Designing a minibinder for a probable molybdenum cofactor guanylyltransferase

An arginine, long and positively charged, sits on a loop of this probable molybdenum cofactor guanylyltransferase from Chloroflexota. Around it, helices and loops form the site considered here.

The target sequence: MSSNTDNRPPDISQLDAIVLAGGDSRRMGAPKANLPFGDTSLIGTAVAALKPVFRNVLVVTRDKSQLPDLGVEVLEDQHSLQGPLVGVARGLAHSEAPWCFVAACDMPFLKIEVIKAMVPHLTDCDAVIPQHGGRLQTLHAFYRSSCLPIAEEILGDGITSLRELVSRCRATELPEEIFLNDGNGLSSFRDLDNTEDYQQALKESQDPPKL

The starting binder, 94 residues long: HKKKKKKSKKDEDEERTERKIRRMIKQLGQFIKYFFDSVKELEEVLGSGGGGDKESLEEIEELLEEIEETAEFIMIFIEHIIPAAEQQKERRNQ

Computed backbone of the complex, before any changes:
């Protein structure tokens, strides 16, 4: 008999994180993950932010030989379809955690405080997804293990979008106002889509914080 | 003459810088391969009669944007290699 299931959120240290490196596109995934950032790479930065908080950090990629040694488990996605849902399903199938946090590899500004603010909402639902700028942040979100059979059915239909998964599960959408209380929490959702974003992010990472 | 246990600080710095440069060149090669793979995909779309309908035109435009962006990343990545190579050159002049 469970003693700890009465709408109490899980302990984040018992959950896994899944970082996608090229599982959503064959054109730029793994090379983009390797872009220099700080003392490491974009993917190295994302992994380093997540490792101290989660039980395991799992990286999903199509070819692990194209990634540096990250000190975490790397899973290869051998599915014939390409897209973010394939990588999420691969990670969920491997994880034994009741919930997984899913992040894209091009998010070098992940904030643990923002991720932890989502944890109280991991209750009677299948996914917890923040909104930012009028968009659902499906690659900065928690997915329950119950999402795996739904994801597999969607993949069986030839669909690879995370938005389809969200539409078929019980998703809790978090308004961005939840994350504004602790300073610059919205930076956690920032991804690097192009060279201008990357160059700007490099400039910001070189500036020391004001003391 | 150097033994494994007696590497000087200069030798260790030189080896570390060379490993960094080799890694960066390998990563640059991945971007170059990605660039040419994108060009090849564009050629296939055009060779199959692409550009004659809306979906084909959108795919061509997306591929051209990806090729342009990849070229920009290639240039930025080369700019990271140059300082590392200059740093190695300075060590050898000591």
């Amino acid at each position: 008999m469970s003693s700890n299931t009465d709408n109490r959120p899980p302990d984040i240290s018992q959950l896994d994180a899944i970082v996608l490196a090229g599982g959503d596109s064959r054109r730029m995934g793994a090379p983009k993950a390797n872009l220099p950032f700080g003392d490491t790479s974009l993917i190295g930065t994302a992994v380093a932010a997540l490792k101290p908080v989660f039980r395991n950090v799992l990286v999903v990629t199509r070819d692990k030989s194209q990634l540096p040694d990250l000190g975490v488990e790397v899973l290869e996605d051998q599915h014939s379809l390409q897209g973010p849902l394939v990588g999420v399903a691969r990670g969920l199938a491997h994880s034994e955690a009741p919930w997984c946090f899913v992040a894209a590899c091009d998010m070098p500004f992940l904030k643990i405080e923002v991720i932890k603010a989502m944890v109280p909402h991991l209750t009677d639902c299948d996914a917890v997804i923040p909104q930012h700028g009028g968009r659902l942040q499906t690659l900065h979100a928690f997915y329950r293990s119950s999402c795996l059979p739904i994801a597999e059915e969607i993949l069986g239909d030839g669909i690879t979008s995370l938005r389809e998964l969200v539409s078929r599960c019980r998703a809790t959408e978090l308004p961005e106002e939840i994350f504004l209380n602790d300073g610059n929490g919205l930076s956690s959702f920032r991804d690097l889509d192009n060279t201008e974003d990357y160059q700007q992010a490099l400039k910001e990472s070189q500036d020391p914080p004001k003391l | 003459h150097k033994k494994k246990k007696k590497k000087s600080k200069k030798d260790e710095d030189e080896e570390r810088t060379e490993r960094k440069i080799r890694r960066m060149i390998k990563q640059l090669g991945q971007f170059i391969k990605y660039f040419f793979d994108s060009v090849k995909e564009l050629e296939e779309v055009l060779g199959s009669g692409g550009g004659g309908d809306k979906e084909s035109l959108e795919e061509i435009e997306e591929l051209l944007e990806e090729i342009e962006e990849t070229a920009e990343f290639i240039m930025i990545f080369i700019e990271h290699i140059i300082p590392a190579a200059e740093q190695q050159k300075e060590r050898r002049n000591q």

All structures and effects here come from computation, and none has been measured in the laboratory. Each step makes substitutions in the parent sequence, the best binder so far, and is judged against it.

1. What do K20R, F73Y and P83Q do to the starting binder? It is predicted to bind more tightly, and this variant becomes the parent sequence. The start has no reliable placement, but now binder Tyr73, on helix 2, nestles against target Met28, Leu35, Thr195 and Tyr198, a largely nonpolar patch suited to a ring. Binder Arg20 and Gln83 make no lasting contact. Tyrosine is the likeliest contributor, though all three arrive together.

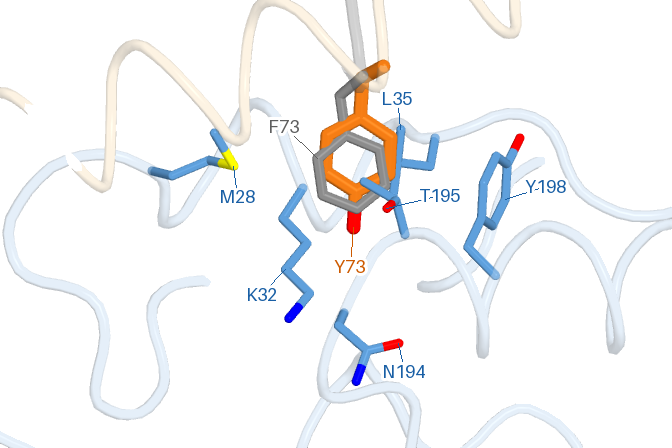
F73Y beside target Met28, Leu35, Thr195 and Tyr198, with the old side chain gray, the new one orange and target residues blue. These views use one predicted model apiece and draw its polar contacts as dashes; the discussion ignores those that don't recur across predictions.

2. What happens with E66S, on helix 2? Predicted binding is about the same, so the parent sequence stays. Binder Glu66 forms a salt bridge with target Arg27 and a hydrogen bond to the Met28 backbone. Serine merely touches Arg27, which suggests those polar bonds add little.

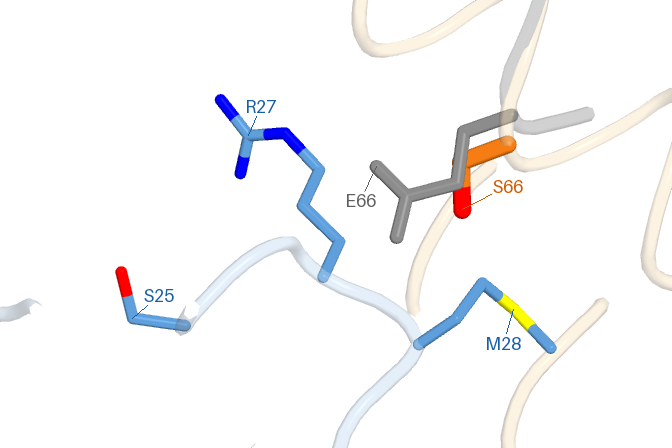
E66S near target Arg27 and Met28.

3. How do L63Q, Y73Q and F77L fare together? The variant is predicted to bind far more weakly and is dropped. In the parent sequence, binder Leu63 leans on target Arg27, Tyr73 covers its patch, and Phe77 meets target Leu35 and Pro36. Afterwards the binder has no dependable position. Losing nonpolar surface is a plausible cause, but no single substitution can be blamed.

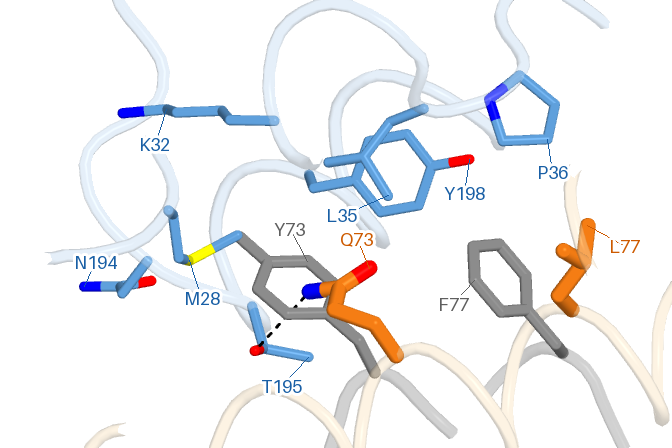
Y73Q and F77L with target Met28, Leu35, Pro36 and Tyr198.

4. What about E72S? Predicted binding hardly changes, and it is not kept. Binder Glu72 hydrogen-bonds to target Thr195; serine keeps the contact without the bond, while binder Glu41 settles against target Arg27. The hydrogen bond appears dispensable.

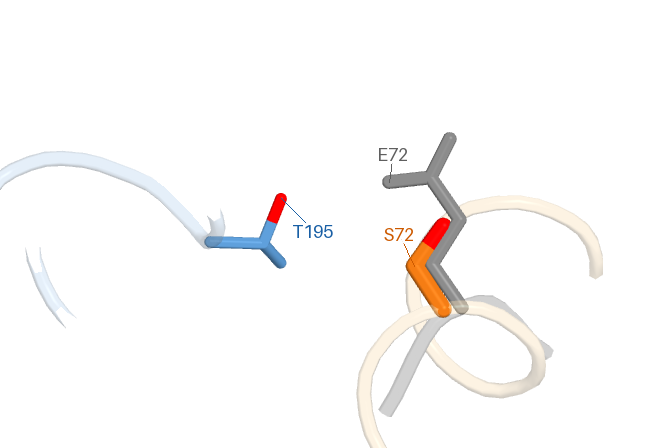
E72S beside target Thr195.

5. What follows from Q27I with Y73Q? The pair is predicted to bind more weakly and is set aside. Binder Gln27, on helix 1, rests against target Asn34 and Pro36, while Tyr73 lies on its usual patch. The variant cannot be placed reliably. Polar, flexible glutamine may be a poor replacement for the ring, although Q27I could contribute.

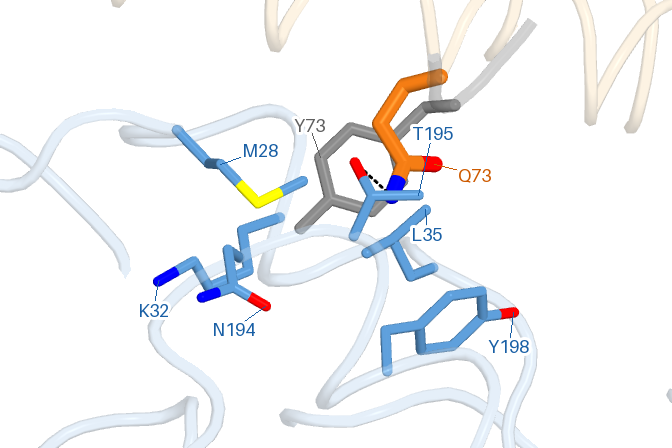
Y73Q among target Met28, Leu35, Thr195 and Tyr198.

6. What does Y73T do alone? Predicted binding is far weaker, with no settled arrangement, and the parent sequence stands. Here the effect belongs to a single position. Threonine is probably too short to span the distance from target Met28 and Leu35 to Thr195 and Tyr198.

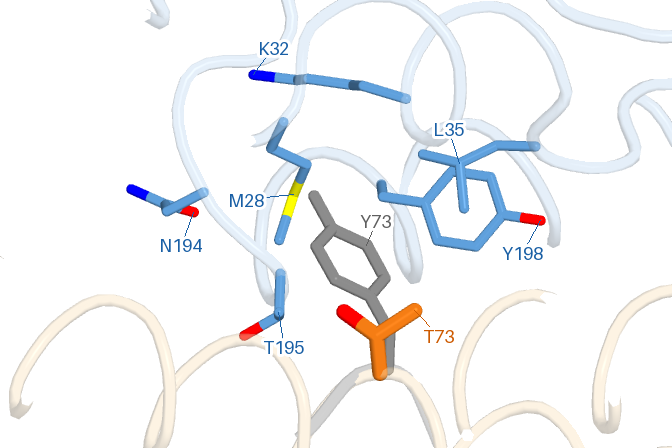
Y73T overlaid on the parent's pose, with target Met28, Leu35, Thr195 and Tyr198.

7. How does Y34D combine with Y73L? This variant is expected to bind far more weakly and is discarded. Binder Tyr34, on helix 1, lies against target Pro31, and with both tyrosines replaced the docking becomes uncertain. Leucine is nonpolar but lacks a flat face, and aspartate offers little to a proline; either could matter.

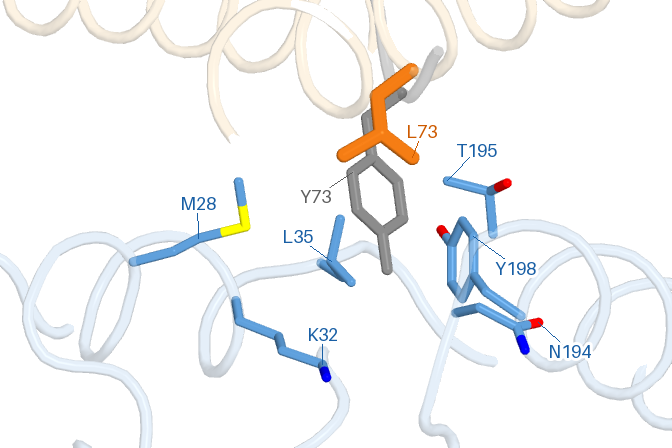
Y73L overlaid on the parent's pose, near target Met28, Leu35 and Tyr198.

8. What comes of E41Y, E66T and I76E? The prediction is much weaker binding, so none is kept. Binder Glu41 and Glu66 both pair with target Arg27, and binder Ile76 fits against target Thr195, Tyr198 and Gln199. No convincing complex remains. Since Glu66 proved replaceable, suspicion falls on losing Glu41 as well, or on putting a charge at position 76.

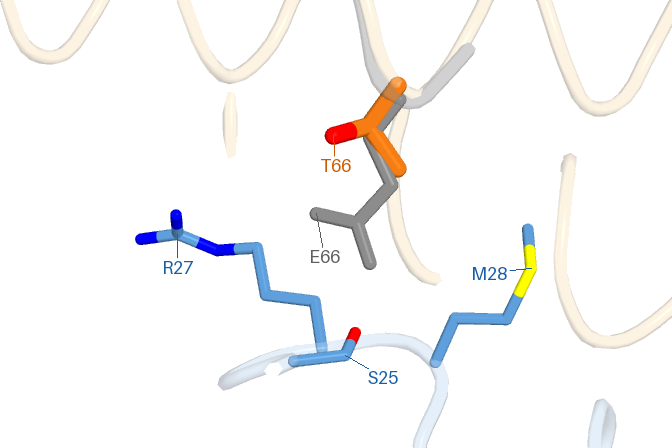
E66T overlaid on the parent's pose, beside target Arg27 and Met28.

9. And Q27K, E66R and I76F? Together they are predicted to bind more weakly, leaving the parent sequence in place. The binder's contacts from Gln27 to target Asn34 and Pro36, from Glu66 to Arg27, and from Ile76 to the Tyr198 helix give way to an uncertain placement. Phenylalanine may crowd that helix, but the three effects cannot be separated.

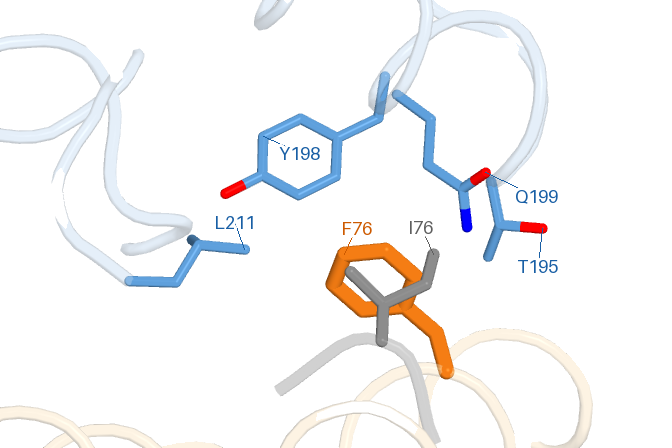
I76F with target Thr195, Tyr198 and Gln199.

10. What if E66R comes with F31V? Predicted binding stays roughly level, and the pair is not adopted. On helix 1, binder Phe31 touches target Pro31 and Leu35, whereas valine reaches only Pro31. Binder Arg66 has no steady partner. The binder shifts, losing the Glu41 salt bridge, the Arg23 bond to the target Asp39 backbone, and Tyr73's contact with Met28. The contacts do not explain why this costs so little.

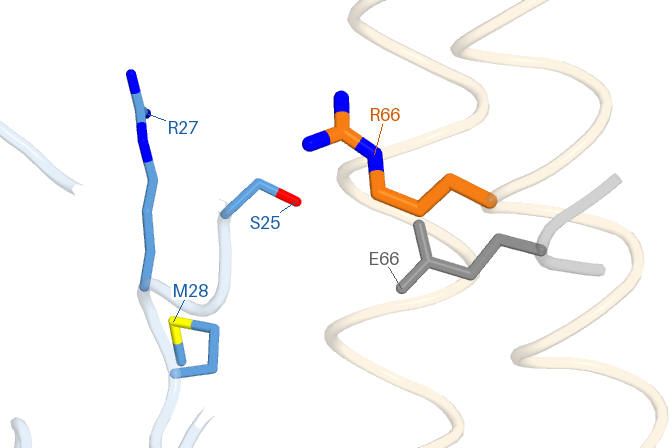
E66R near target Arg27 and Met28.

11. What is the effect of Q87F, late in helix 2? The binder is predicted to bind more weakly, and the substitution is rejected. Binder Gln87 has no steady contact to lose, yet the variant has no trustworthy placement. The contacts give no reason.

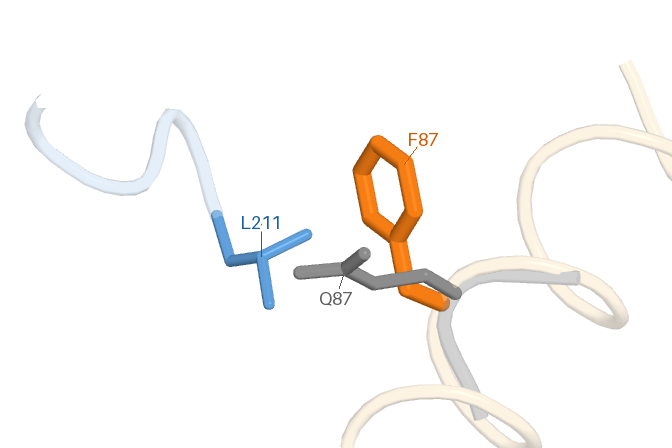
Q87F overlaid on the parent's pose, with target Leu211.

12. How does Y34E do with Y73L? Binding is predicted to be far weaker, and the parent sequence is retained. The rings that meet target Pro31 and the patch around Leu35 are gone, along with any clear docking. As in step 7, an acid at binder position 34 accompanies leucine at 73, so their shares remain unknown.

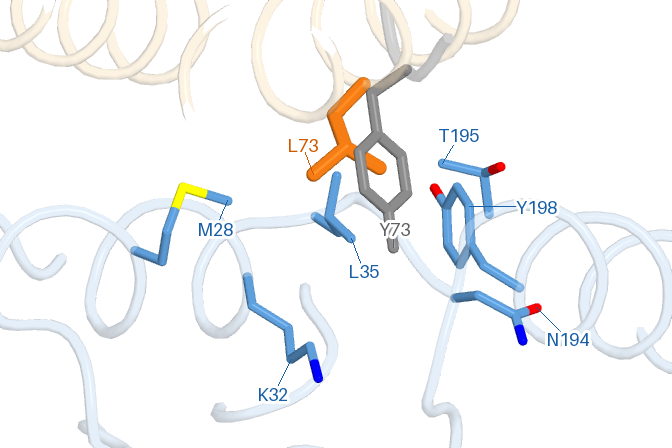
Y73L among target Met28, Leu35, Thr195 and Tyr198.

13. What does F77N bring? It is predicted to bind more weakly and goes no further. Binder Phe77 covers target Leu35 and Pro36; with asparagine, the binder's position is unresolved. A polar amide probably suits these nonpolar neighbors poorly.

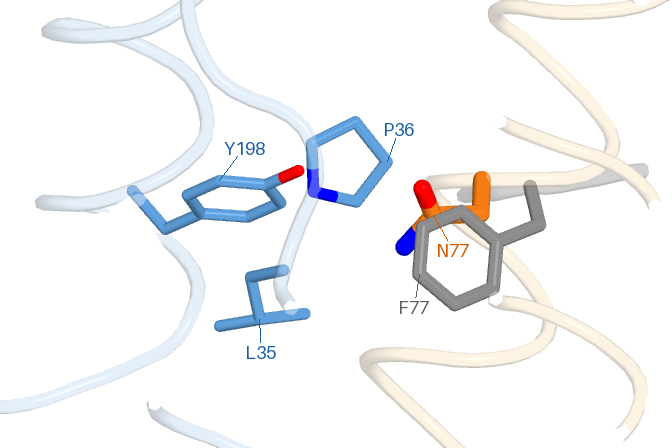
F77N beside target Leu35 and Pro36.

14. What happens with F31L? The binder is predicted to bind far more tightly, and this becomes the parent sequence. Binder Leu31 meets target Pro36 in place of Pro31 and Leu35, and the binder shifts. Its Gln27 now hydrogen-bonds to the backbones of target Gly38 and Thr40, and its Tyr34 to target Asn34. The Arg23 bond, the Glu41 salt bridge and Gln27's packing against Asn34 disappear. Leucine may allow closer seating than phenylalanine while filling more space than valine, though valine was never tried alone.

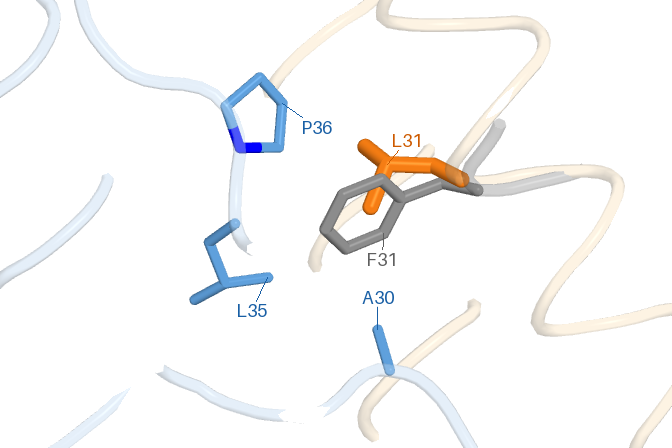
F31L with target Ala30, Leu35 and Pro36, the old binder overlaid on the new pose.

15. What do S38F and F77V do together? They are predicted to bind more tightly, and both are carried forward. Binder Ser38 touches target Met28 and bonds to the Gly29 backbone; phenylalanine instead lies against Arg27, possibly favored by its positive charge. Binder Val77 keeps target Pro36 but gives up Leu202. In the shifted pose, binder Arg23 regains the Asp39 backbone and touches Thr40, and binder Met24 reaches Pro36. The binder loses its links from Gln27 to Gly38, Leu31 to Pro36, and Tyr34 to Asn34. Neither substitution can claim the gain alone.

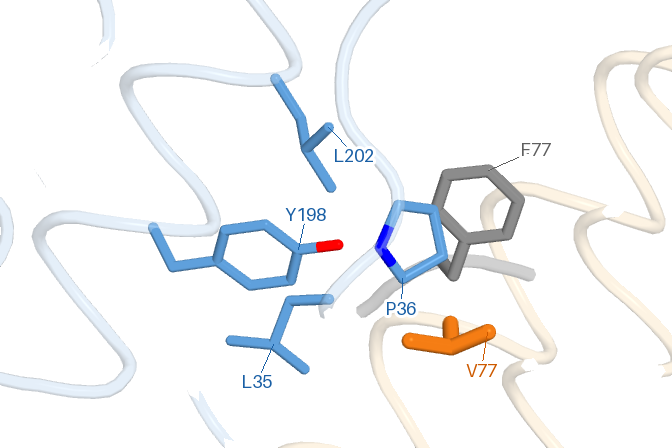
F77V with target Leu35, Pro36 and Leu202.

16. How does E66D fare? Predicted binding is essentially unchanged, so the parent sequence stays. Binder Glu66 by now only touches target Arg27; aspartate adds a salt bridge and reaches Met28. Binder Glu69 also meets Met28, and Tyr34 takes over from Gln30 in bonding to target Asn34 and the Gln66 backbone. Again, a salt bridge from this position seems to matter little.

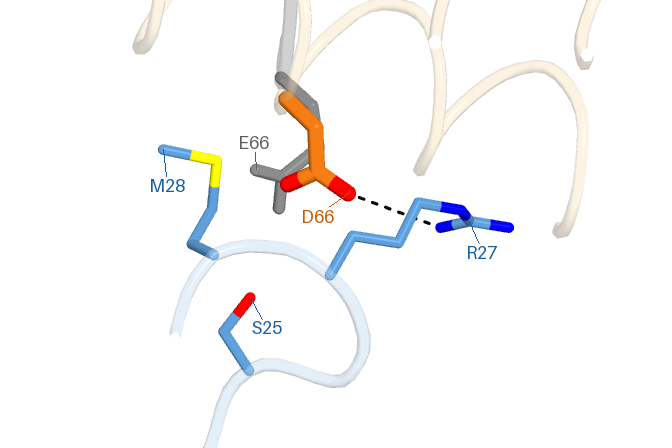
E66D beside target Arg27 and Met28.

The best design is that of step 15, carrying K20R, F31L, S38F, F73Y, F77V and P83Q. It has a confidently modelled interface and is predicted to bind far more tightly than the start.

Its sequence: HKKKKKKSKKDEDEERTERRIRRMIKQLGQLIKYFFDFVKELEEVLGSGGGGDKESLEEIEELLEEIEETAEYIMIVIEHIIQAAEQQKERRNQ

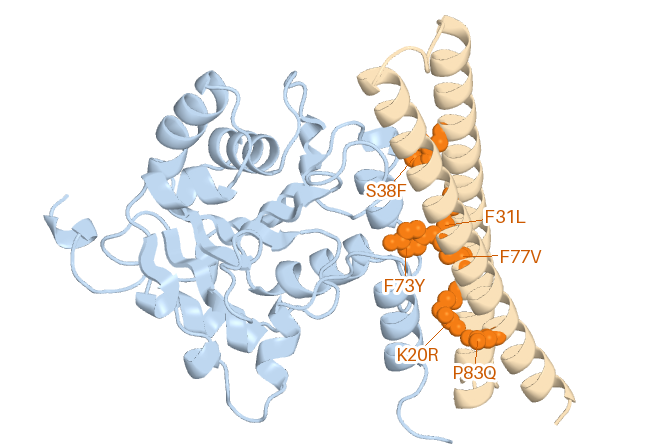
The final complex, target pale blue and binder pale orange, with side chains that differ from the start as orange spheres.

What does this target want? The predictions favor tyrosine at binder position 73, across target Met28, Leu35, Thr195 and Tyr198, and leucine at 31, which ends up against Leu35. They favor a nonpolar residue at 77 beside Pro36, with valine succeeding alongside Phe38 against target Arg27. Binder Ile76 and Tyr34 add packing, and Arg23, Gln27, Gln30 and His80 add hydrogen bonds, though none is tested alone. Binder Glu41 and Glu59 pair with Arg27, while positions 66 and 72 tolerate serine.

The predictions disfavor threonine at 73, asparagine at 77 and phenylalanine at 87. Glutamine or leucine at 73, and acids at 34 or 76, also look unpromising, although they appear only in combinations. Overall, the computed results favor well-fitted ring and nonpolar side chains over an extra salt bridge at position 66.